The target is a Dabb family protein from Actinomycetes.

Target sequence: MFHHIMRFSLQDGLTVAERDEVCRQIRSLVDLPMVISSSVCQDLGNPANGFSHTAIVLFEGSADYLSYLTDPDHAVIIDFVIPRWKKAMFCDASDEFDPTLYDRIRKTISEMASTPKIIEHIAAITA

Starting nanobody, numbered sequentially rather than by an antibody scheme: QVQLQESGGGLVQPGGSLRLSCAASGTNLALGRVGWYRQAPGKERELVASISSNDKTNYAESVEGRFTISRDNVKNTLYLQMNSLKPEDTAMYYCRDGLTRSWGQGTQVTVSS

Computed backbone of the complex, before any changes:
Amino acid sequence: MFHHIMRFSLQDGLTVAERDEVCRQIRSLVDLPMVISSSVCQDLGNPANGFSHTAIVLFEGSADYLSYLTDPDHAVIIDFVIPRWKKAMFCDASDEFDPTLYDRIRKTISEMASTPKIIEHIAAITA
Amino acid sequence: QVQLQESGGGLVQPGGSLRLSCAASGTNLALGRVGWYRQAPGKERELVASISSNDKTNYAESVEGRFTISRDNVKNTLYLQMNSLKPEDTAMYYCRDGLTRSWGQGTQVTVSS
């Protein structure tokens, strides 16, 4: 089981409808065949950390997650979602305990179909 | 305890139809991706069809247009309608619940003249 966990907040100035659409788009990741489930919930961590939402996307294993990262339909979704995030934290976990997995994930992220601008924004909001 | 029970397999002539059922207990098939897999003698188990919690379907290329996956959330049952069956569809068919990583025992489908 591979757990892709994201804590995030939304850009200021989004309407209620725009905020709901971000959540709907993340939930729609379940429509990708390698995804077991996708949820978006209220973040109940310390409010001082500045996160409002937690998303959890589940995969059977790391190979499914790597396939997901380069999937064109995934790229369409994150090209919409990521610009609307203000702050984010990623916490990926695998029950495989594979010491090579972190480097393989980083390499695969460099191969994502999303534009370089989206990839730069991910880095900017996770620092 | 999760239990997945397949039924509806059998012997059928080419061009015929079968409907497979998978009744689930100890899990809710509506919560995650669920699907049908098959394994022919001497081959690896392969995905046939899956359905998401949003009812979006995914099919193997070899069965698209001939097979239809569906789920009844009230009965907690997964179905596979198989039409225009071919000898190459001969396999043991398994139900899979992705959330619990559970398999059924399988039901045999044999297509021969």

All structures and binding outcomes here are computed predictions, and none comes from an assay.

## Variant 1: positions 32 and 54

Variant p.Gly32Gln/p.Asn54Phe, modelled against the target, loses affinity relative to the starting design, our first incumbent. The binder's Gly32, in CDR1, only grazes target Ile36, while its Asn54, in CDR2, rests against target Asp31 and hydrogen-bonds to it. Phenylalanine cannot make that bond, and glutamine adds bulk where there was no side chain. Either could hurt, but the variant has no reliable bound structure to tell us which.

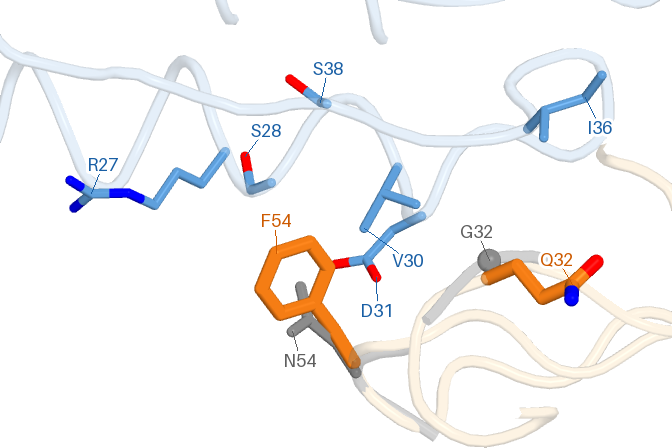
Swaps p.Gly32Gln/p.Asn54Phe laid onto the earlier pose near target Val30, Asp31 and Ile36, with old side chains gray, new ones orange and target residues blue. The close-ups each come from a single predicted structure, whose polar contacts are dashed; some don't hold up in repeat predictions, and the text doesn't count them.

## Variant 2: positions 53 and 98

With p.Ser53Lys/p.Gly98Asn in place, the binder is predicted to underperform the incumbent. Neither original residue makes much contact: Ser53 in CDR2 brushes target Val30, and Gly98 in CDR3 brushes target Met1 and Ile36. Yet the variant cannot be placed on the target with confidence, and such faint contacts don't explain why.

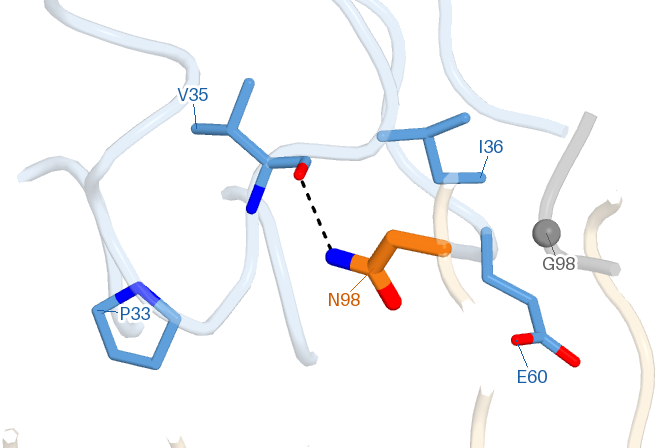
Swap p.Gly98Asn with target Pro33, Val35, Ile36 and Glu60.

## Variant 3: positions 33 and 53

What p.Arg33Ile/p.Ser53Tyr does, basically, is reduce predicted binding. The binder's Arg33, in CDR1, hydrogen-bonds to the target backbone at Val30, Asp31, Leu32, Pro33 and Val35. It also lies against target Pro33 and Ile36, and shares a backbone-to-backbone hydrogen bond with the latter. Isoleucine's side chain has no hydrogen-bond donors, a likely reason that no clear pose emerges, though the bulky tyrosine at 53 may contribute.

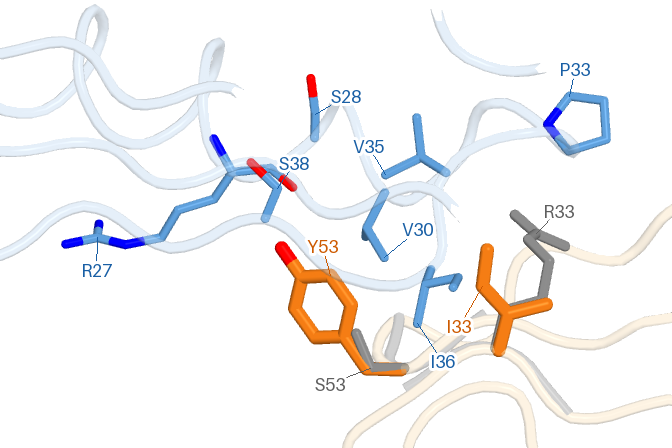
Swaps p.Arg33Ile/p.Ser53Tyr overlaid on the earlier pose, with target Val30, Pro33, Val35 and Ile36.

## Variant 4: positions 54 and 99

Predicted binding by the p.Asn54Asp/p.Leu99Val variant trails that of the incumbent. Aspartate puts a negative charge where the binder's Asn54 bonded to target Asp31, so repulsion is plausible. In CDR3, Leu99 leans on target Ile36, which the shorter valine may struggle to reach. Both ideas are inferences, since the variant's placement is uncertain.

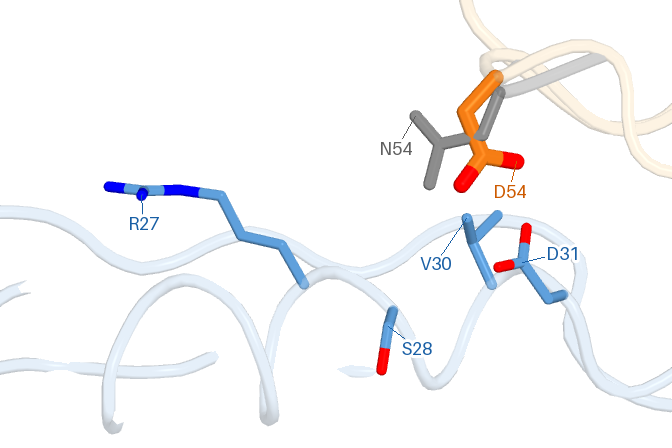
Swap p.Asn54Asp superimposed on the earlier pose, near target Val30 and Asp31.

## Variant 5: positions 33 and 53

Compared with the incumbent, the binder carrying p.Arg33Met/p.Ser53Asp shows a loss of computed affinity. Methionine keeps much of arginine's length but lacks the guanidinium group that bonds to the target backbone, and no dependable pose results. Length alone may not suffice at 33, although the new aspartate, near target Val30 and the acidic Asp31, could also be responsible.

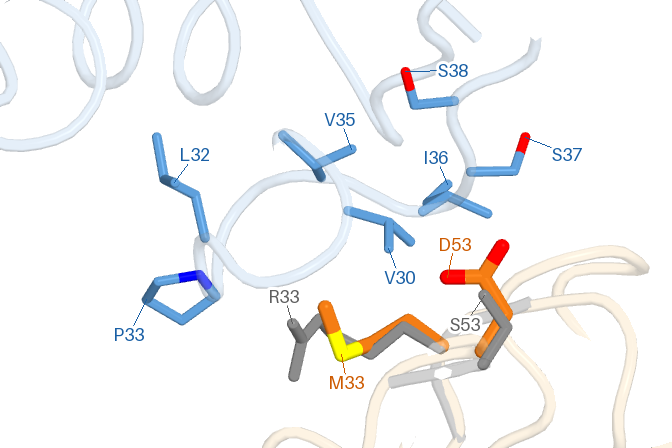
Swaps p.Arg33Met/p.Ser53Asp laid onto the earlier pose, with target Val30, Leu32, Pro33 and Val35.

## Variant 6: positions 58 and 96

Variant p.Asn58His/p.Arg96Lys, modelled against the target, gains affinity. In CDR2, His58 sits against target Pro33 as asparagine did, and in CDR3, Lys96 keeps arginine's salt bridge to target Glu60. The binder's Arg101 now touches Glu60 too, while its Arg33, Ser52 and Asn54 lose their hydrogen bonds to target Asp31.

A histidine ring may offer proline a better packing surface, but the contacts don't clearly account for the gain. Both swaps carry forward into the new incumbent.

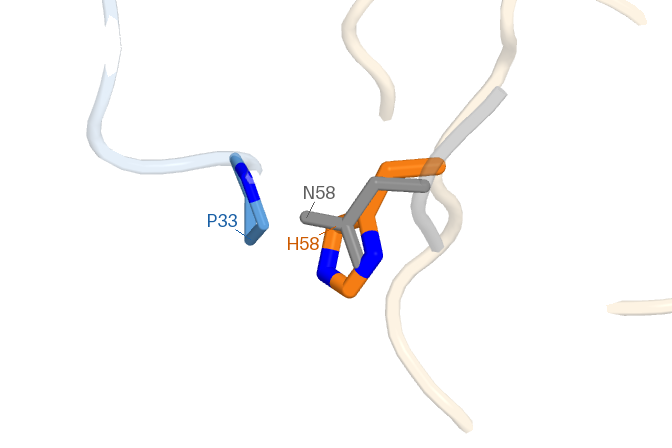
Swap p.Asn58His beside target Pro33.

## Variant 7: positions 58 and 101

With p.His58Asn/p.Arg101Gly in place, the binder is expected to underperform the incumbent. Its Arg101, in CDR3, lies against target Met1 and Glu60 and forms a salt bridge with target Asp95. Glycine removes that whole side chain and may loosen the loop. The pose becomes uncertain, probably for that reason, though giving up histidine beside target Pro33 may cost something too.

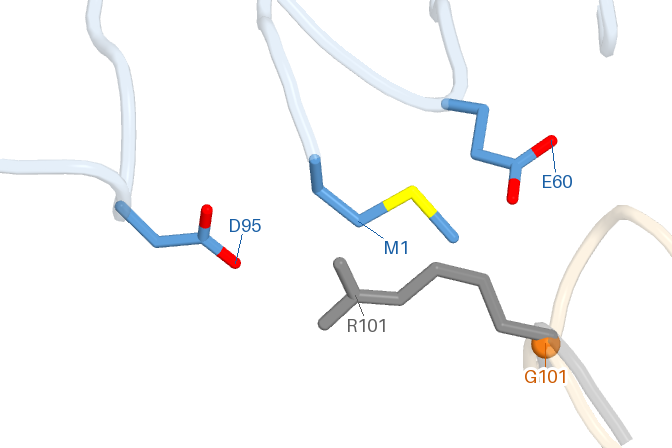
Swap p.Arg101Gly with target Met1, Glu60 and Asp95.

## Variant 8: positions 53 and 96

What p.Ser53Tyr/p.Lys96His does is sharply reduce predicted binding. Histidine is shorter than lysine and mostly uncharged at neutral pH, making it a poor substitute in the salt bridge to target Glu60. Tyrosine again puts a large ring where serine only skimmed target Val30. With no convincing complex to inspect, lost charge and crowding both remain possible causes.

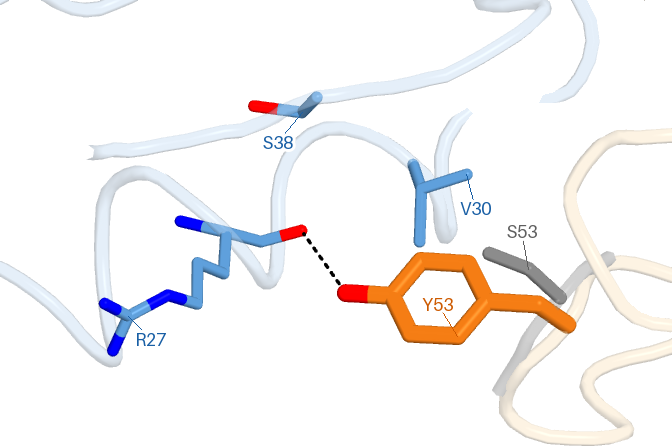
Swap p.Ser53Tyr with target Arg27, Val30 and Ser38.

## Variant 9: positions 58 and 101

Computed binding by the p.His58Val/p.Arg101Asn variant falls far behind that of the incumbent. Asparagine is polar, but has neither the charge nor the reach that lets the binder's Arg101 pair with target Asp95. Valine, meanwhile, replaces the ring resting on target Pro33. The variant finds no settled pose, and the two effects cannot be separated.

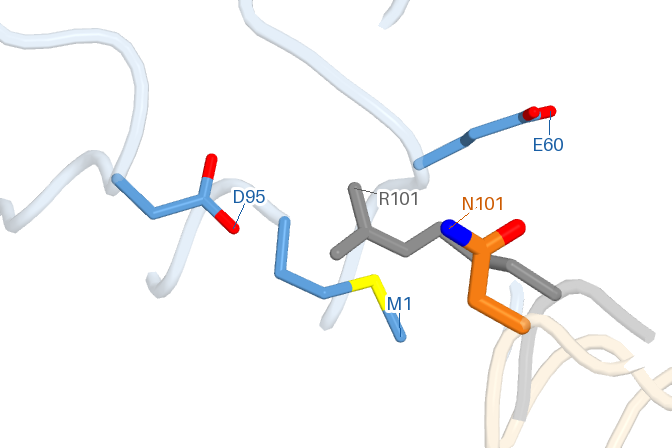
Swap p.Arg101Asn with target Met1, Glu60 and Asp95.

## Variant 10: positions 32 and 56

Compared with the incumbent, the binder carrying p.Gly32Arg/p.Lys56Met shows a large loss of predicted affinity. Its Lys56, in CDR2, lies against target Asp31. Even without a salt bridge, a positive charge probably suits that acidic neighbour better than neutral methionine does. Arginine at 32 may also disturb a loop shape that glycine permits, but there is no trustworthy pose to check.

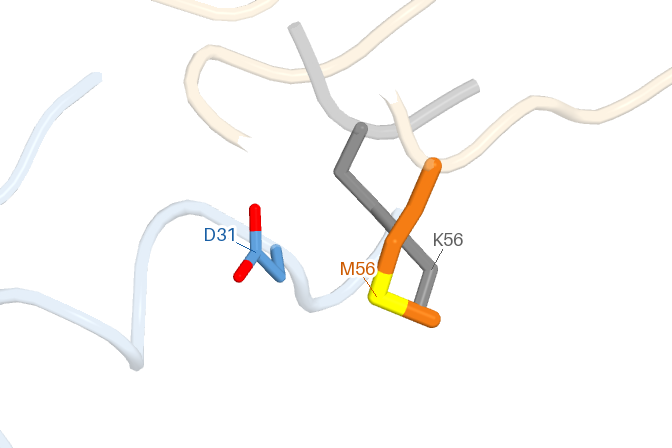
Swap p.Lys56Met beside target Asp31.

## Variant 11: positions 53 and 98

Variant p.Ser53Val/p.Gly98Lys, assessed against the target, gives a predicted gain in affinity. Where glycine hardly made contact, the binder's Lys98 rests on target Ile36 and forms salt bridges with target Glu60 and Asp64. Lysine fits this patch chemically, with a hydrocarbon stem for the isoleucine and a charged tip for the acids.

Binder Val53 only brushes target Val30 and Ile36. Binder Ser52 regains its hydrogen bond to target Asp31 but stops packing against Val30, and binder Arg33 loses its packing and backbone bond with Ile36. The new salt bridges plausibly outweigh these losses, though neither swap is tested alone. Both join the incumbent.

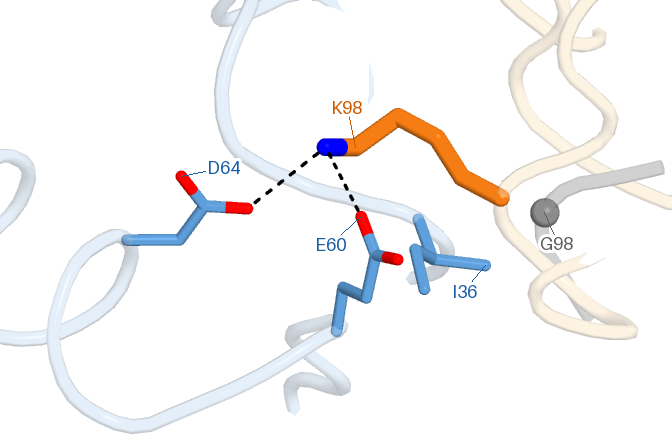
Swap p.Gly98Lys with target Ile36, Glu60 and Asp64.

## Variant 12: positions 52 and 56

With p.Ser52Lys/p.Lys56Glu in place, the binder is predicted to underperform the incumbent by a wide margin. Both positions face target Asp31. The first swap trades a small hydrogen-bonding serine for a lysine that may be too long to fit, and the second sets an acid beside an acid. Either could explain why no clear binding mode survives.

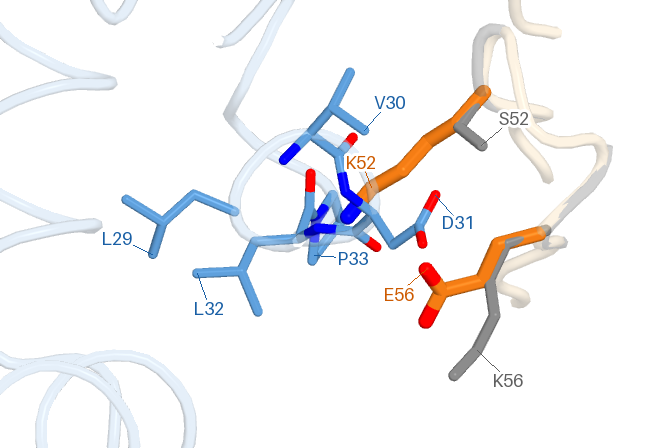
Swaps p.Ser52Lys/p.Lys56Glu overlaid on the earlier pose, with target Val30, Asp31 and Pro33.

## Variant 13: positions 52 and 101

What p.Ser52Asn/p.Arg101Phe does, basically, is cut modelled binding steeply. Phenylalanine could in principle cover target Met1, but it cannot replace arginine's salt bridge to target Asp95. Asparagine can donate a hydrogen bond, though perhaps not with the geometry that serine offers target Asp31. The complex is too uncertain to show either new residue's contacts.

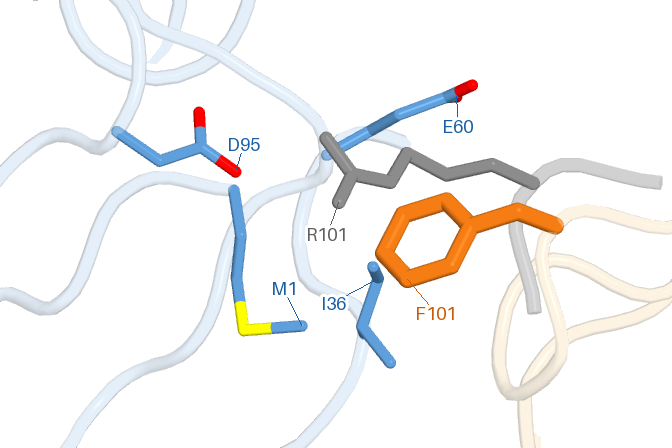
Swap p.Arg101Phe with target Met1, Ile36, Glu60 and Asp95.

## Variant 14: positions 58 and 96

Predicted binding by the p.His58Thr/p.Lys96Arg variant trails that of the incumbent. Binder Thr58 still meets target Pro33, and binder Arg96 still pairs with target Glu60. The binder even adds a hydrogen bond from Arg33 to the backbone of target Asp31, and packing between Lys98 and target Glu60. These contacts don't explain the loss, but it agrees with variant 6 in favoring His58 and Lys96 as a pair.

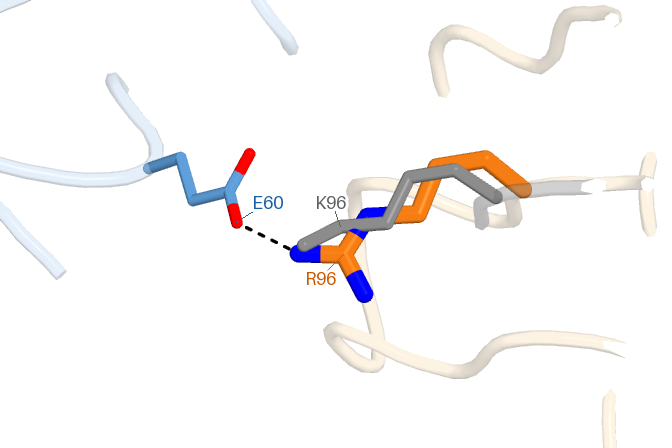
Swap p.Lys96Arg beside target Glu60.

## Variant 15: positions 52 and 99

Next to the incumbent, the binder carrying p.Ser52Phe/p.Leu99Val shows a large drop in computed affinity. Phenylalanine removes the hydroxyl that bonds to target Asp31 and brings a bulky, nonpolar ring toward that charge. Valine shortens the side chain resting on target Ile36, as in variant 4. No reliable pose emerges, and both swaps may play a part.

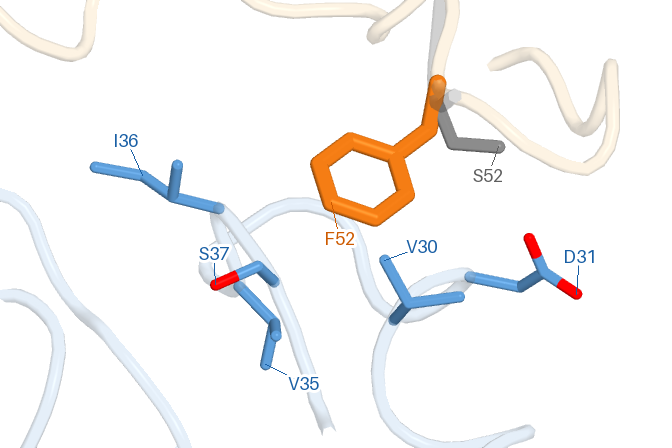
Swap p.Ser52Phe superimposed on the earlier pose, with target Val30, Asp31, Val35 and Ile36.

## Variant 16: positions 32 and 98

Variant p.Gly32Thr/p.Lys98Ile, modelled against the target, suffers a large loss in affinity. Isoleucine might preserve the binder's nonpolar contact with target Ile36, but it cannot form salt bridges with target Glu60 and Asp64. That suggests charge matters at 98. The pose is unresolved, however, and a branched threonine in place of the binder's flexible Gly32 could do its own damage.

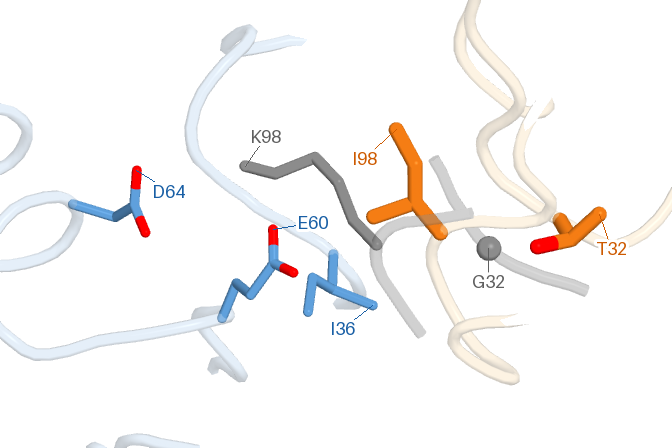
Swaps p.Gly32Thr/p.Lys98Ile with target Ile36, Glu60 and Asp64.

## Variant 17: positions 98 and 101

With p.Lys98Asn/p.Arg101Thr in place, the binder is expected to fall far short of the incumbent. Two long, positive CDR3 side chains become short and neutral, giving up the groups that pair with target Glu60, Asp64 and Asp95. The variant cannot be positioned with any certainty, consistent with this acidic patch helping to hold the loop in place.

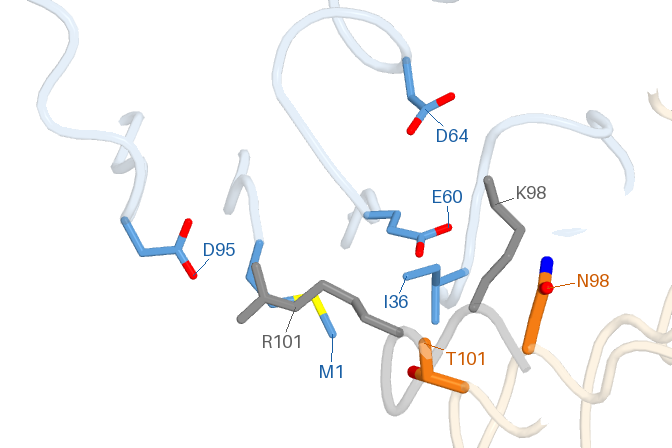
Swaps p.Lys98Asn/p.Arg101Thr with target Met1, Ile36, Glu60, Asp64 and Asp95.

## Variant 18: positions 32 and 50

What p.Gly32Arg/p.Ser50Thr does is greatly weaken predicted binding. The binder's Arg32 finds no lasting partner on the target. In CDR2, Thr50 presses against target Pro33, which serine only grazed, and binder Asn54 and Lys98 gain packing against target Asp31 and Glu60, respectively.

The contacts leave so large a loss unexplained. Every variant that replaces Gly32 fares worse, hinting that CDR1 needs glycine's small size or flexibility, though each carries a second swap.

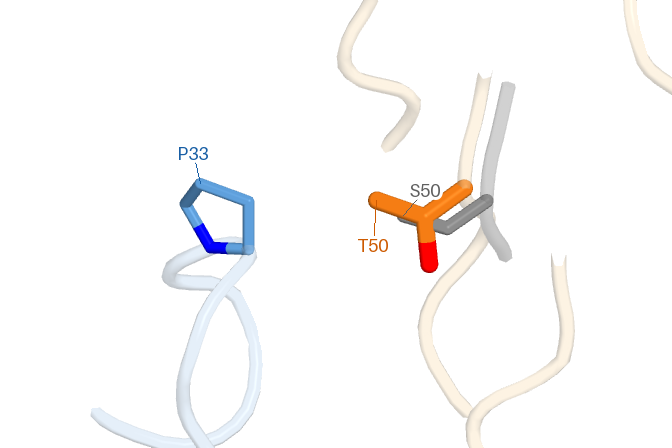
Swap p.Ser50Thr beside target Pro33.

## Variant 19: positions 50 and 57

Predicted binding by the p.Ser50Asn/p.Thr57Ala variant surpasses that of the incumbent. The binder's Asn50 hydrogen-bonds to the backbone of target Pro33, and its Arg33 recovers the bond to the backbone of target Asp31. Position 57 makes no consistent target contact as either threonine or alanine. Asparagine probably reaches a carbonyl that the shorter serine and threonine miss, although an indirect effect of alanine cannot be excluded. Both swaps are kept.

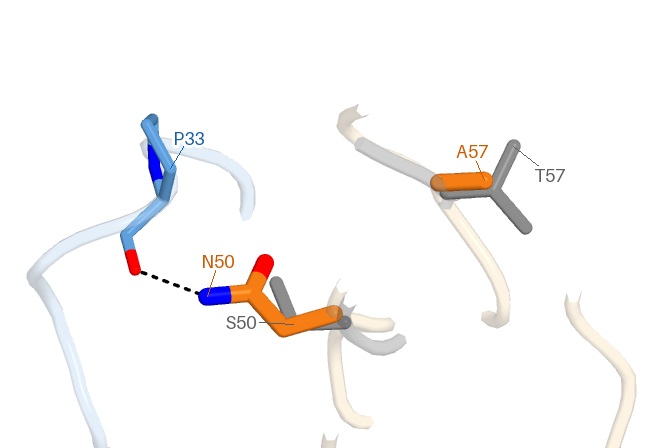
Swaps p.Ser50Asn/p.Thr57Ala with target Pro33.

## The final design

The best design overall is variant 19: QVQLQESGGGLVQPGGSLRLSCAASGTNLALGRVGWYRQAPGKERELVANISVNDKAHYAESVEGRFTISRDNVKNTLYLQMNSLKPEDTAMYYCKDKLTRSWGQGTQVTVSS

It carries p.Ser50Asn/p.Ser53Val/p.Thr57Ala/p.Asn58His/p.Arg96Lys/p.Gly98Lys and is predicted to bind far better than the starting nanobody. Its interface is modelled with confidence. In this final model, binder Val53 rests on target Val30, binder Asn54 again hydrogen-bonds to target Asp31, and binder Lys98 lies against target Glu60 as well as pairing with its charge.

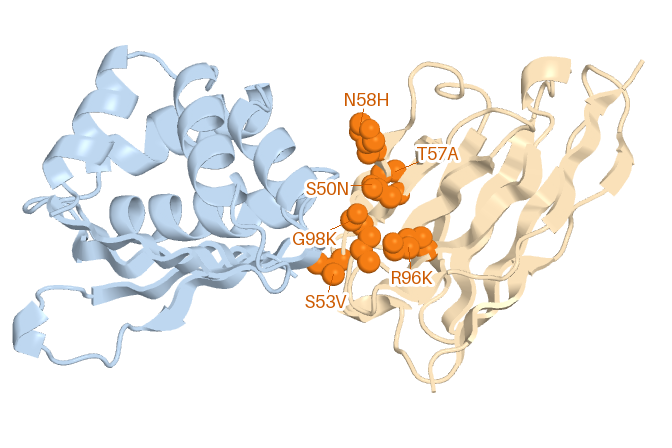
The whole final complex, with the target pale blue, the binder pale orange and the side chains that differ from the start as orange spheres.

## What this target wants

The predictions favor a binder that serves two patches, though the paired swaps make any single residue's role an inference. Along the target stretch from Val30 to Ile36, they favor hydrogen-bond donors: binder Arg33 and Asn50 for the exposed backbone, and compact Ser52 and Asn54 for target Asp31, with a positive Lys56 alongside. Modest packing completes the fit, with binder Val53, His58 and Leu99 against target Val30, Pro33 and Ile36, respectively.

At the target's acidic Glu60, Asp64 and Asp95, the predictions favor long, positive side chains in CDR3: lysine at 96 and 98, and arginine at 101.

They disfavor variants that neutralize those charges, make binder position 33 nonpolar, shorten Leu99 or replace Gly32. In CDR2, the things to avoid appear to be bulky side chains at 52 to 54 and acidic ones near target Asp31.